Interviewer: The target is the DUF5642 domain-containing protein from Mycobacteriaceae.

Target sequence: MWVVTTAWSTACSNTMQNQHIDISGIFAVKSTFGPEYKVVTNGPTGIDPRLFAPQKLPANMTIDPAECSKYAQGQTLPSGLTGRMATVTAEGDNNRFVAVAVQTSAQVPYESISHACNHIAFTGQSVRGAIDVVDAPHILGAETLAIHRTLEATLGGLDRSGELYNYTAYLGNSVVLVVVNPVKVPNGPPAVVDVEKARRLLSDSVAAVRGHRF

Starting minibinder: MEGLFDSPEALVRSGRIEELVRRLKAEGKTEEAKKLLEAYIAQGYFPWWELFTPEQRELFERRVEEAKRILRED

All structures and effects on binding discussed here are computed, not measured.

For the first trial, true or false: P54D is predicted to cost the binder some of its binding.

Designer: False; predicted binding stays about the same. Pro54, in the binder's fourth helix, rests against the target's Pro49 and Arg50. Aspartate gives up those contacts and sits near the target's Asp48, a like charge. Small gains elsewhere, such as binder Trp49 reaching target Arg50, may compensate. The starting sequence remains the working design.

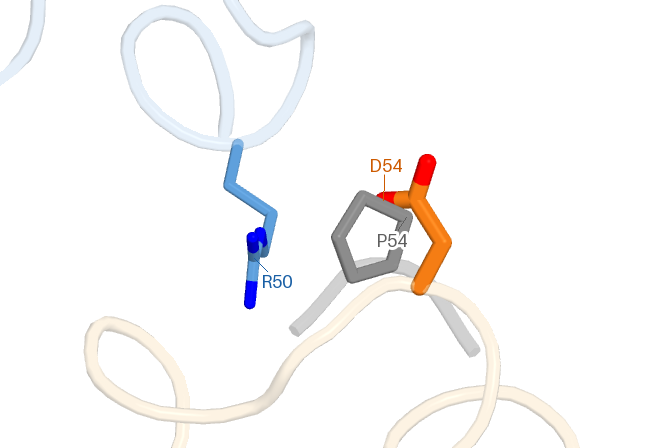
P54D near target Arg50, with the old binder overlaid on the new pose, the old side chain gray, the new one orange and the target blue. Dashes in these pictures mark polar contacts in a single prediction; the text follows the consensus of the predictions, so the two can differ.

Interviewer: Is predicted binding gained or reduced with F46Y and P54R together?

Designer: Reduced. Phe46, in the binder's third helix, lies among the target's Leu57, Phe122, Ile131, Arg149 and Leu151. A tyrosine hydroxyl may suit that mostly nonpolar patch poorly, and arginine at 54 could repel target Arg50. The variant cannot be placed reliably, though, and neither mutation can be singled out.

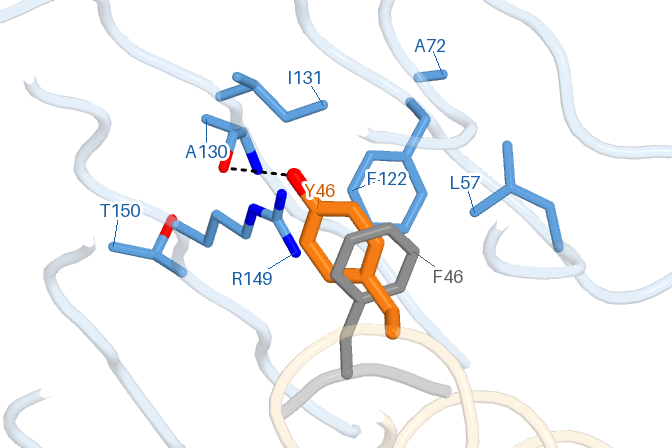
F46Y among target residues including Leu57, Phe122, Ile131 and Arg149.

Interviewer: Does F5D tend to improve or spoil modelled binding?

Designer: It tends to spoil it. Phe5, in a loop near the binder's N-terminus, touches the target's Leu155. The new binding geometry is uncertain, but a charged aspartate is probably a poor replacement for a ring covering a leucine.

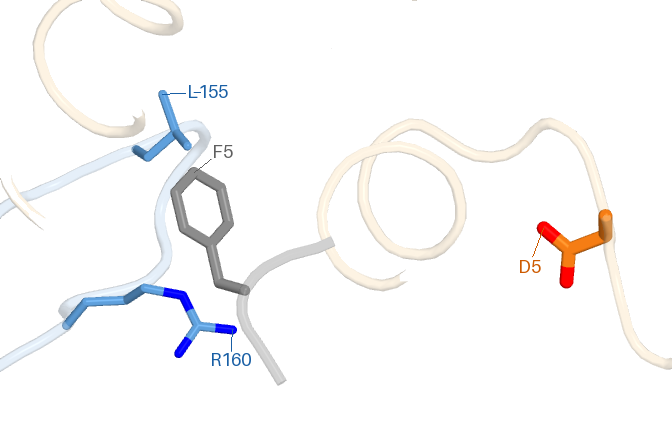
F5D overlaid on the earlier design's pose, beside target Leu155 and Arg160.

Interviewer: True or false: A39G with R57V would weaken predicted binding.

Designer: True. Binder Ala39, in helix 3, also meets target Leu155, while Arg57, in helix 4, lies against target Arg50 and hydrogen-bonds to its backbone. Glycine may loosen the helix, and a valine side chain cannot make that bond. No dependable pose emerges, and either mutation could be responsible.

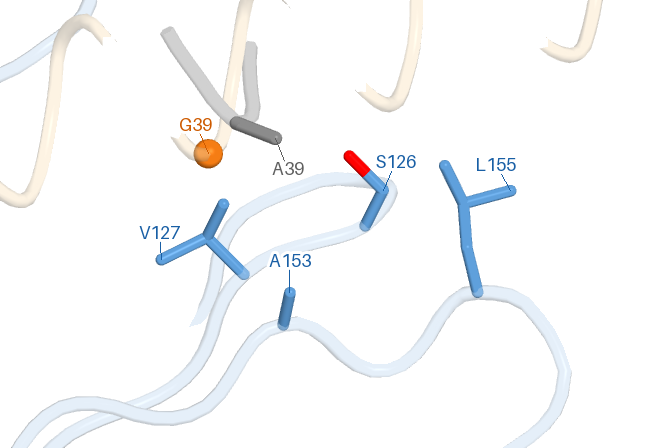
A39G with target Ser126, Val127, Ala153 and Leu155.

Interviewer: With Y45R and F46N, is binding expected to rise or fall?

Designer: To fall. In the working design, Tyr45 leans on target Lys56, and Phe46 occupies the patch around target Phe122. Replacing both rings with polar side chains plausibly costs nonpolar contact, but the new contacts are too uncertain to confirm that.

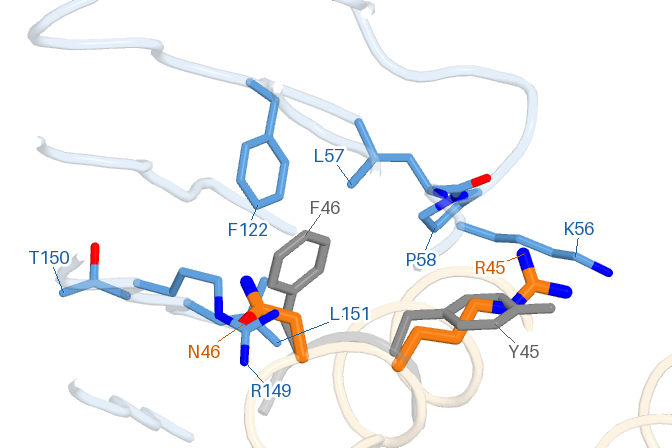
Y45R and F46N overlaid on the earlier design's pose, near target Lys56, Leu57, Phe122 and Arg149.

Interviewer: Would A42L improve or spoil predicted binding?

Designer: It would spoil it. Binder Ala42 points from helix 3 toward the target's Pro58, Val127 and Leu151. Leucine matches their chemistry, so the likely trouble is lack of room, though there is no trustworthy pose to show a clash.

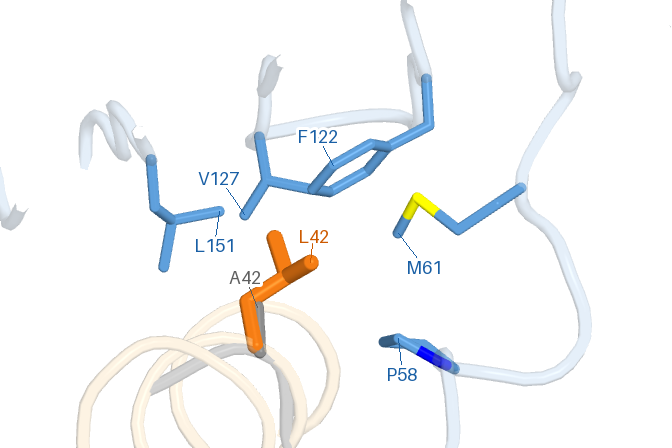
A42L overlaid on the earlier design's pose, with target Pro58, Val127 and Leu151.

Interviewer: True or false: A39M plus Q43D is expected to cost some binding.

Designer: True, predicted binding drops. Binder Ala39 sits against target Leu155, and Gln43 only grazes target Leu151. Methionine may crowd the first site, or aspartate may bring unwelcome charge to the second. The variant's placement is unresolved, and the two effects cannot be separated.

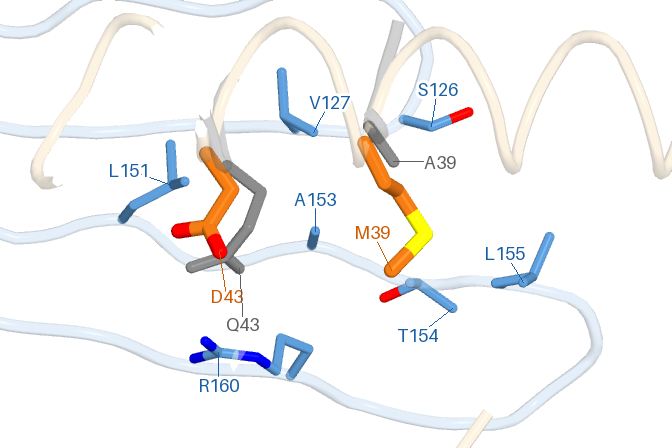
A39M and Q43D with target Val127, Leu151, Ala153 and Leu155.

Interviewer: Is modelled binding gained or reduced with A42Y and F46M?

Designer: Reduced. Tyrosine puts a large ring where the binder's small Ala42 fits beside target Val127, while methionine replaces the ring facing target Phe122. Crowding at 42 would agree with A42L, but with two mutations and a doubtful pose, that is only an inference.

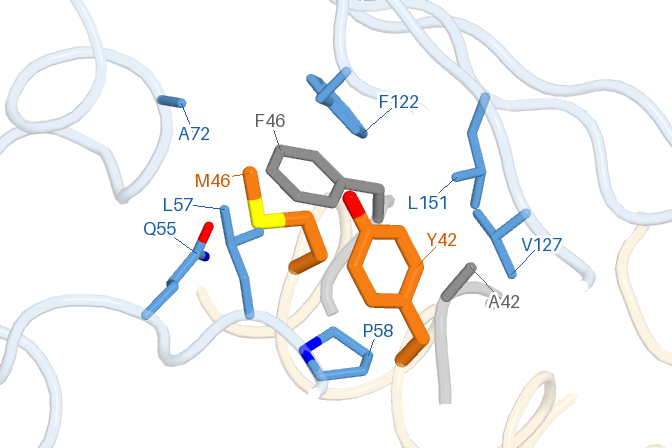
A42Y and F46M with target Leu57, Pro58, Phe122, Val127 and Leu151.

Interviewer: Does Y45M alone tend to help or harm predicted binding?

Designer: It tends to harm it. The binder loses the ring that lies along target Lys56. Flexible methionine may cover that stretch less well, but where it would settle is unclear. The working design is still the starting sequence.

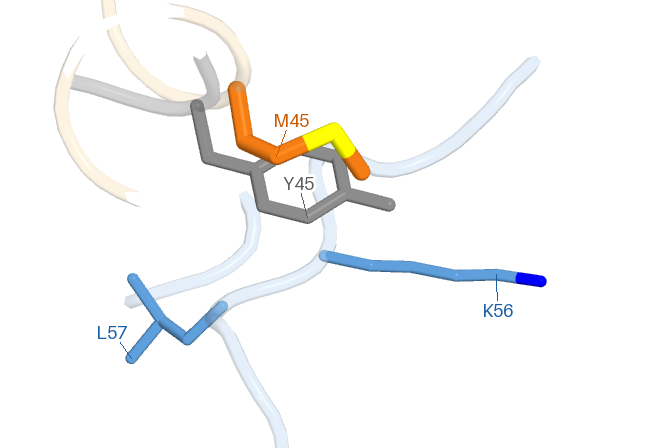
Y45M beside target Lys56 and Leu57.

Interviewer: True or false: F46V would cost the binder some of its modelled binding.

Designer: False; it makes a large predicted gain. Phenylalanine touches the target's Leu57, Phe122, Ile131, Arg149 and Leu151, whereas valine keeps only Phe122, so the local contacts do not explain it. A compact side chain may let the helix seat differently. Binder Glu9 now forms a salt bridge with target Arg96, and binder Glu38 and Tyr45 reach target Pro58 and Gln55, respectively, although hydrogen bonds to target Gln55 and Arg50 disappear. F46V enters the working design.

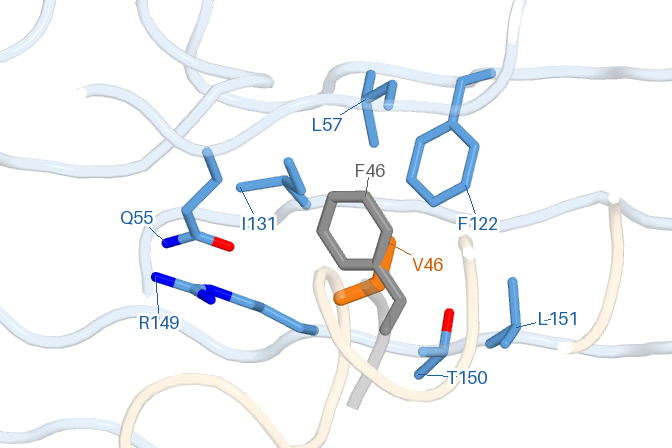
F46V with target Leu57, Phe122, Ile131, Arg149 and Leu151.

Interviewer: On that background, is predicted binding gained or reduced with A42Y?

Designer: Greatly reduced, and the binder no longer has a well-defined placement. This time the mutation at 42 stands alone. Together with A42L, it suggests that the target surface around Val127 and Leu151 comes too close to accept a bulky side chain. Ala42 stays.

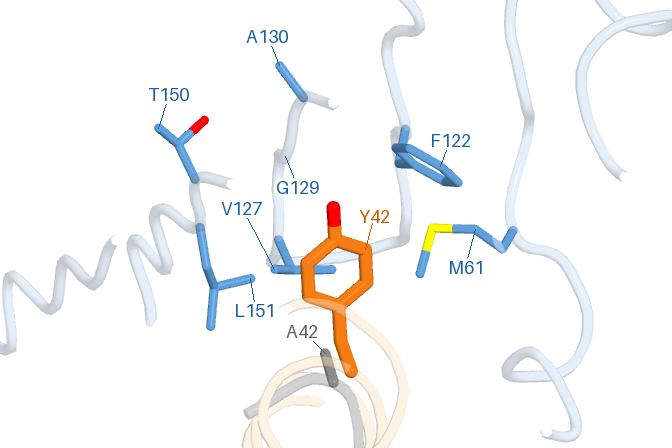
A42Y with target Met61, Phe122, Val127 and Leu151.

Interviewer: Do V46I and P47I together improve or spoil expected binding?

Designer: They improve it greatly. Binder Ile46 keeps valine's contact with target Phe122, adds Leu57 and Arg149, and hydrogen-bonds through its backbone to that arginine. Binder Ile47 retains proline's contacts with target Leu151 and Glu163 and adds Gly162. Nearby, binder Tyr45 gains a backbone hydrogen bond to target Gln55, while the Glu9 salt bridge is lost. Better filling of the patch and relief of proline's backbone constraint are both plausible, so the credit belongs to the pair. Both join the working design.

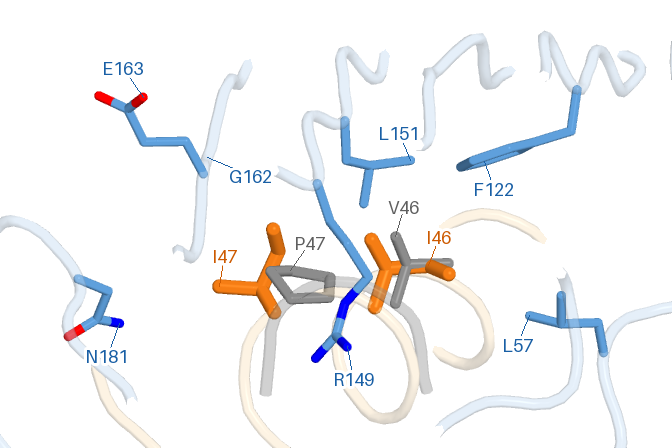
V46I and P47I with target Leu57, Phe122, Arg149, Leu151, Gly162 and Glu163.

Interviewer: True or false: W49D is predicted to weaken binding.

Designer: True, and by a lot. Trp49, in the binder's third helix, lies against the target's Arg50, Leu51 and Gln55 and hydrogen-bonds to the backbone of Arg50 and Leu51. Aspartate trades all that for a salt bridge with Arg50, and binder Ile46 also loses its backbone hydrogen bond. A charge pair apparently cannot replace the broad indole ring, so Trp49 stays.

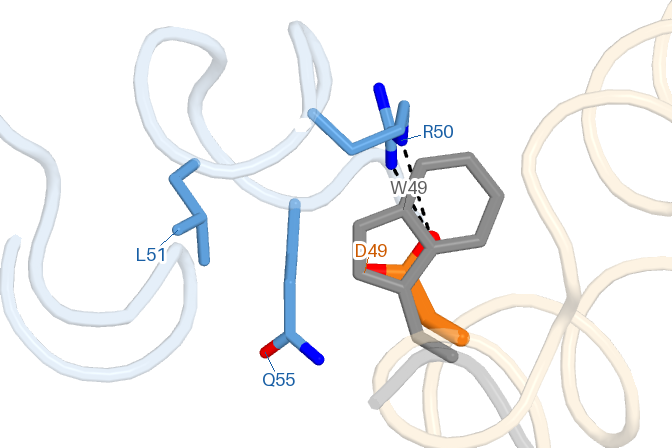
W49D with target Arg50, Leu51 and Gln55.

Interviewer: Is computed binding gained or reduced with I46E?

Designer: Reduced. Glutamate still touches target Leu57 and Phe122 and forms a salt bridge with Arg149. However, isoleucine's backbone hydrogen bond is gone, and binder Glu50 loses its own bridge to that arginine. The binder seems merely to swap one charge pair for another while putting a carboxylate beside nonpolar residues. Ile46 is kept.

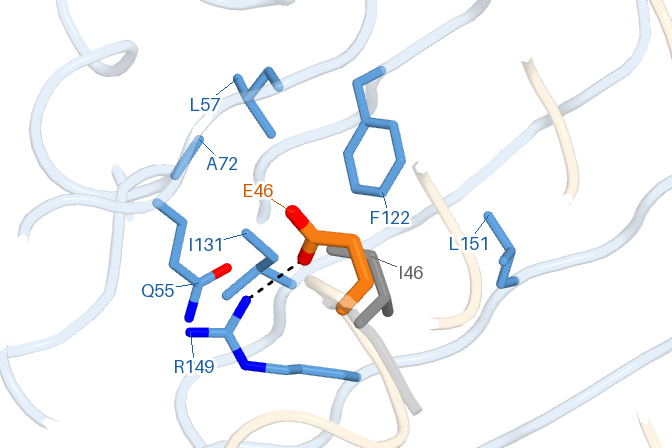
I46E with target Leu57, Phe122, Ile131 and Arg149.

Interviewer: Does W48F tend to improve or spoil predicted binding?

Designer: It tends to improve it. Trp48, in the binder's third helix, contacts target Arg96, whereas phenylalanine only brushes target Asn181. Some other contacts go too, including binder Ala42 with target Val127, so the contacts offer no clear reason for the gain. W48F is carried into the working design.

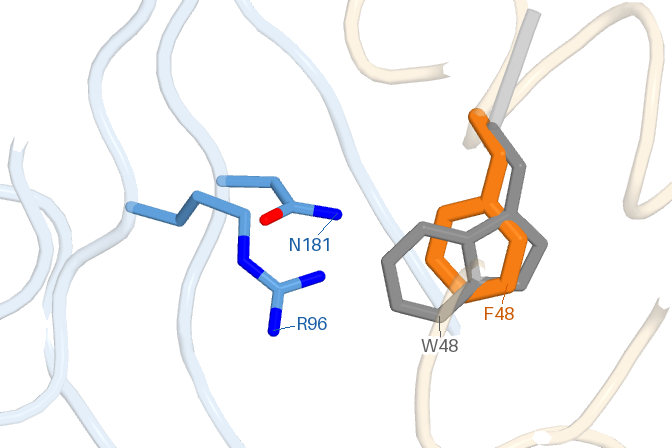
W48F with target Arg96 and Asn181.

Interviewer: True or false: Y45R would cost this design some predicted binding.

Designer: False; it is about unchanged. Binder Tyr45 runs along target Gln55, Lys56 and Leu57, with a backbone hydrogen bond to Gln55. Arginine instead hydrogen-bonds to the backbone of Lys56. That bond, which a methionine side chain could not donate, may offset the lost packing, although Y45M belongs to a different background. The working design keeps tyrosine.

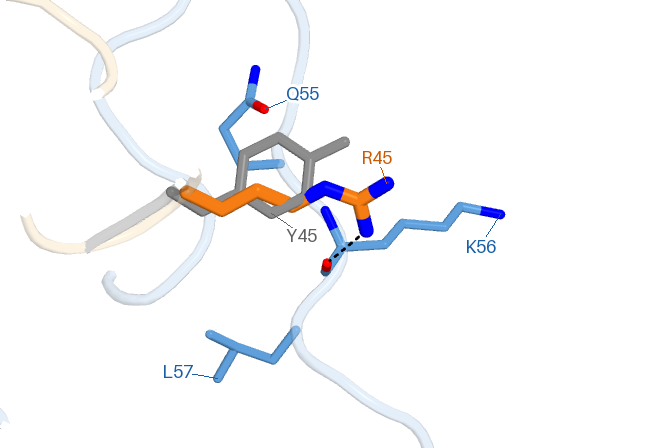
Y45R with target Gln55, Lys56 and Leu57.

Interviewer: Is modelled binding gained or reduced with I41V?

Designer: Neither; it is about the same. Both side chains reach target Pro58 from the binder's third helix, so isoleucine's extra carbon seems dispensable. Binder Lys35 and Leu36 lose touch with target Gln125 and Leu155, respectively, at little apparent cost. Ile41 remains.

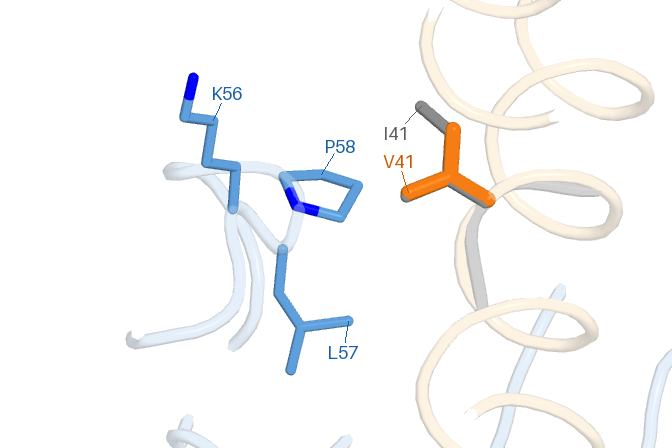
I41V with target Lys56, Leu57 and Pro58.

Interviewer: Which design comes out best overall?

Designer: The one carrying F46I, P47I and W48F relative to the start. Its predicted binding is far better, and its interface is modelled with confidence.

Final sequence: MEGLFDSPEALVRSGRIEELVRRLKAEGKTEEAKKLLEAYIAQGYIIFWELFTPEQRELFERRVEEAKRILRED

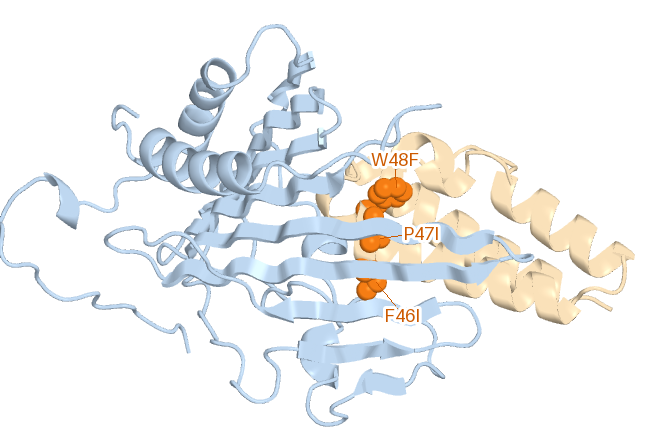
The final complex, with the target pale blue, the binder pale orange and the side chains changed by F46I, P47I and W48F as orange spheres.

Interviewer: What does this target want from a binder?

Designer: The predictions favor an interface built on the binder's third helix. Position 46 does best with a branched aliphatic side chain facing target Phe122, particularly isoleucine paired with Ile47. They favor a small alanine at 42 against target Leu151, tryptophan at 49 against target Arg50 and Leu51, and phenylalanine over tryptophan at 48.

Around that core, binder Phe5 and Ala39 give target Leu155 nonpolar cover. Binder Glu38 hydrogen-bonds to target Gln125 and Ser126, and binder Glu50 and Arg57 pair with target Arg149 and Asp48, respectively, though no trial isolates those polar residues. There is some latitude in the binder for valine at 41, arginine at 45 and aspartate at 54, each on the background tried.

The predictions argue against bulk at 42, methionine at 45, and acidic residues at 5, 46 or 49. At those last two positions, even a new salt bridge does not make up for what is lost.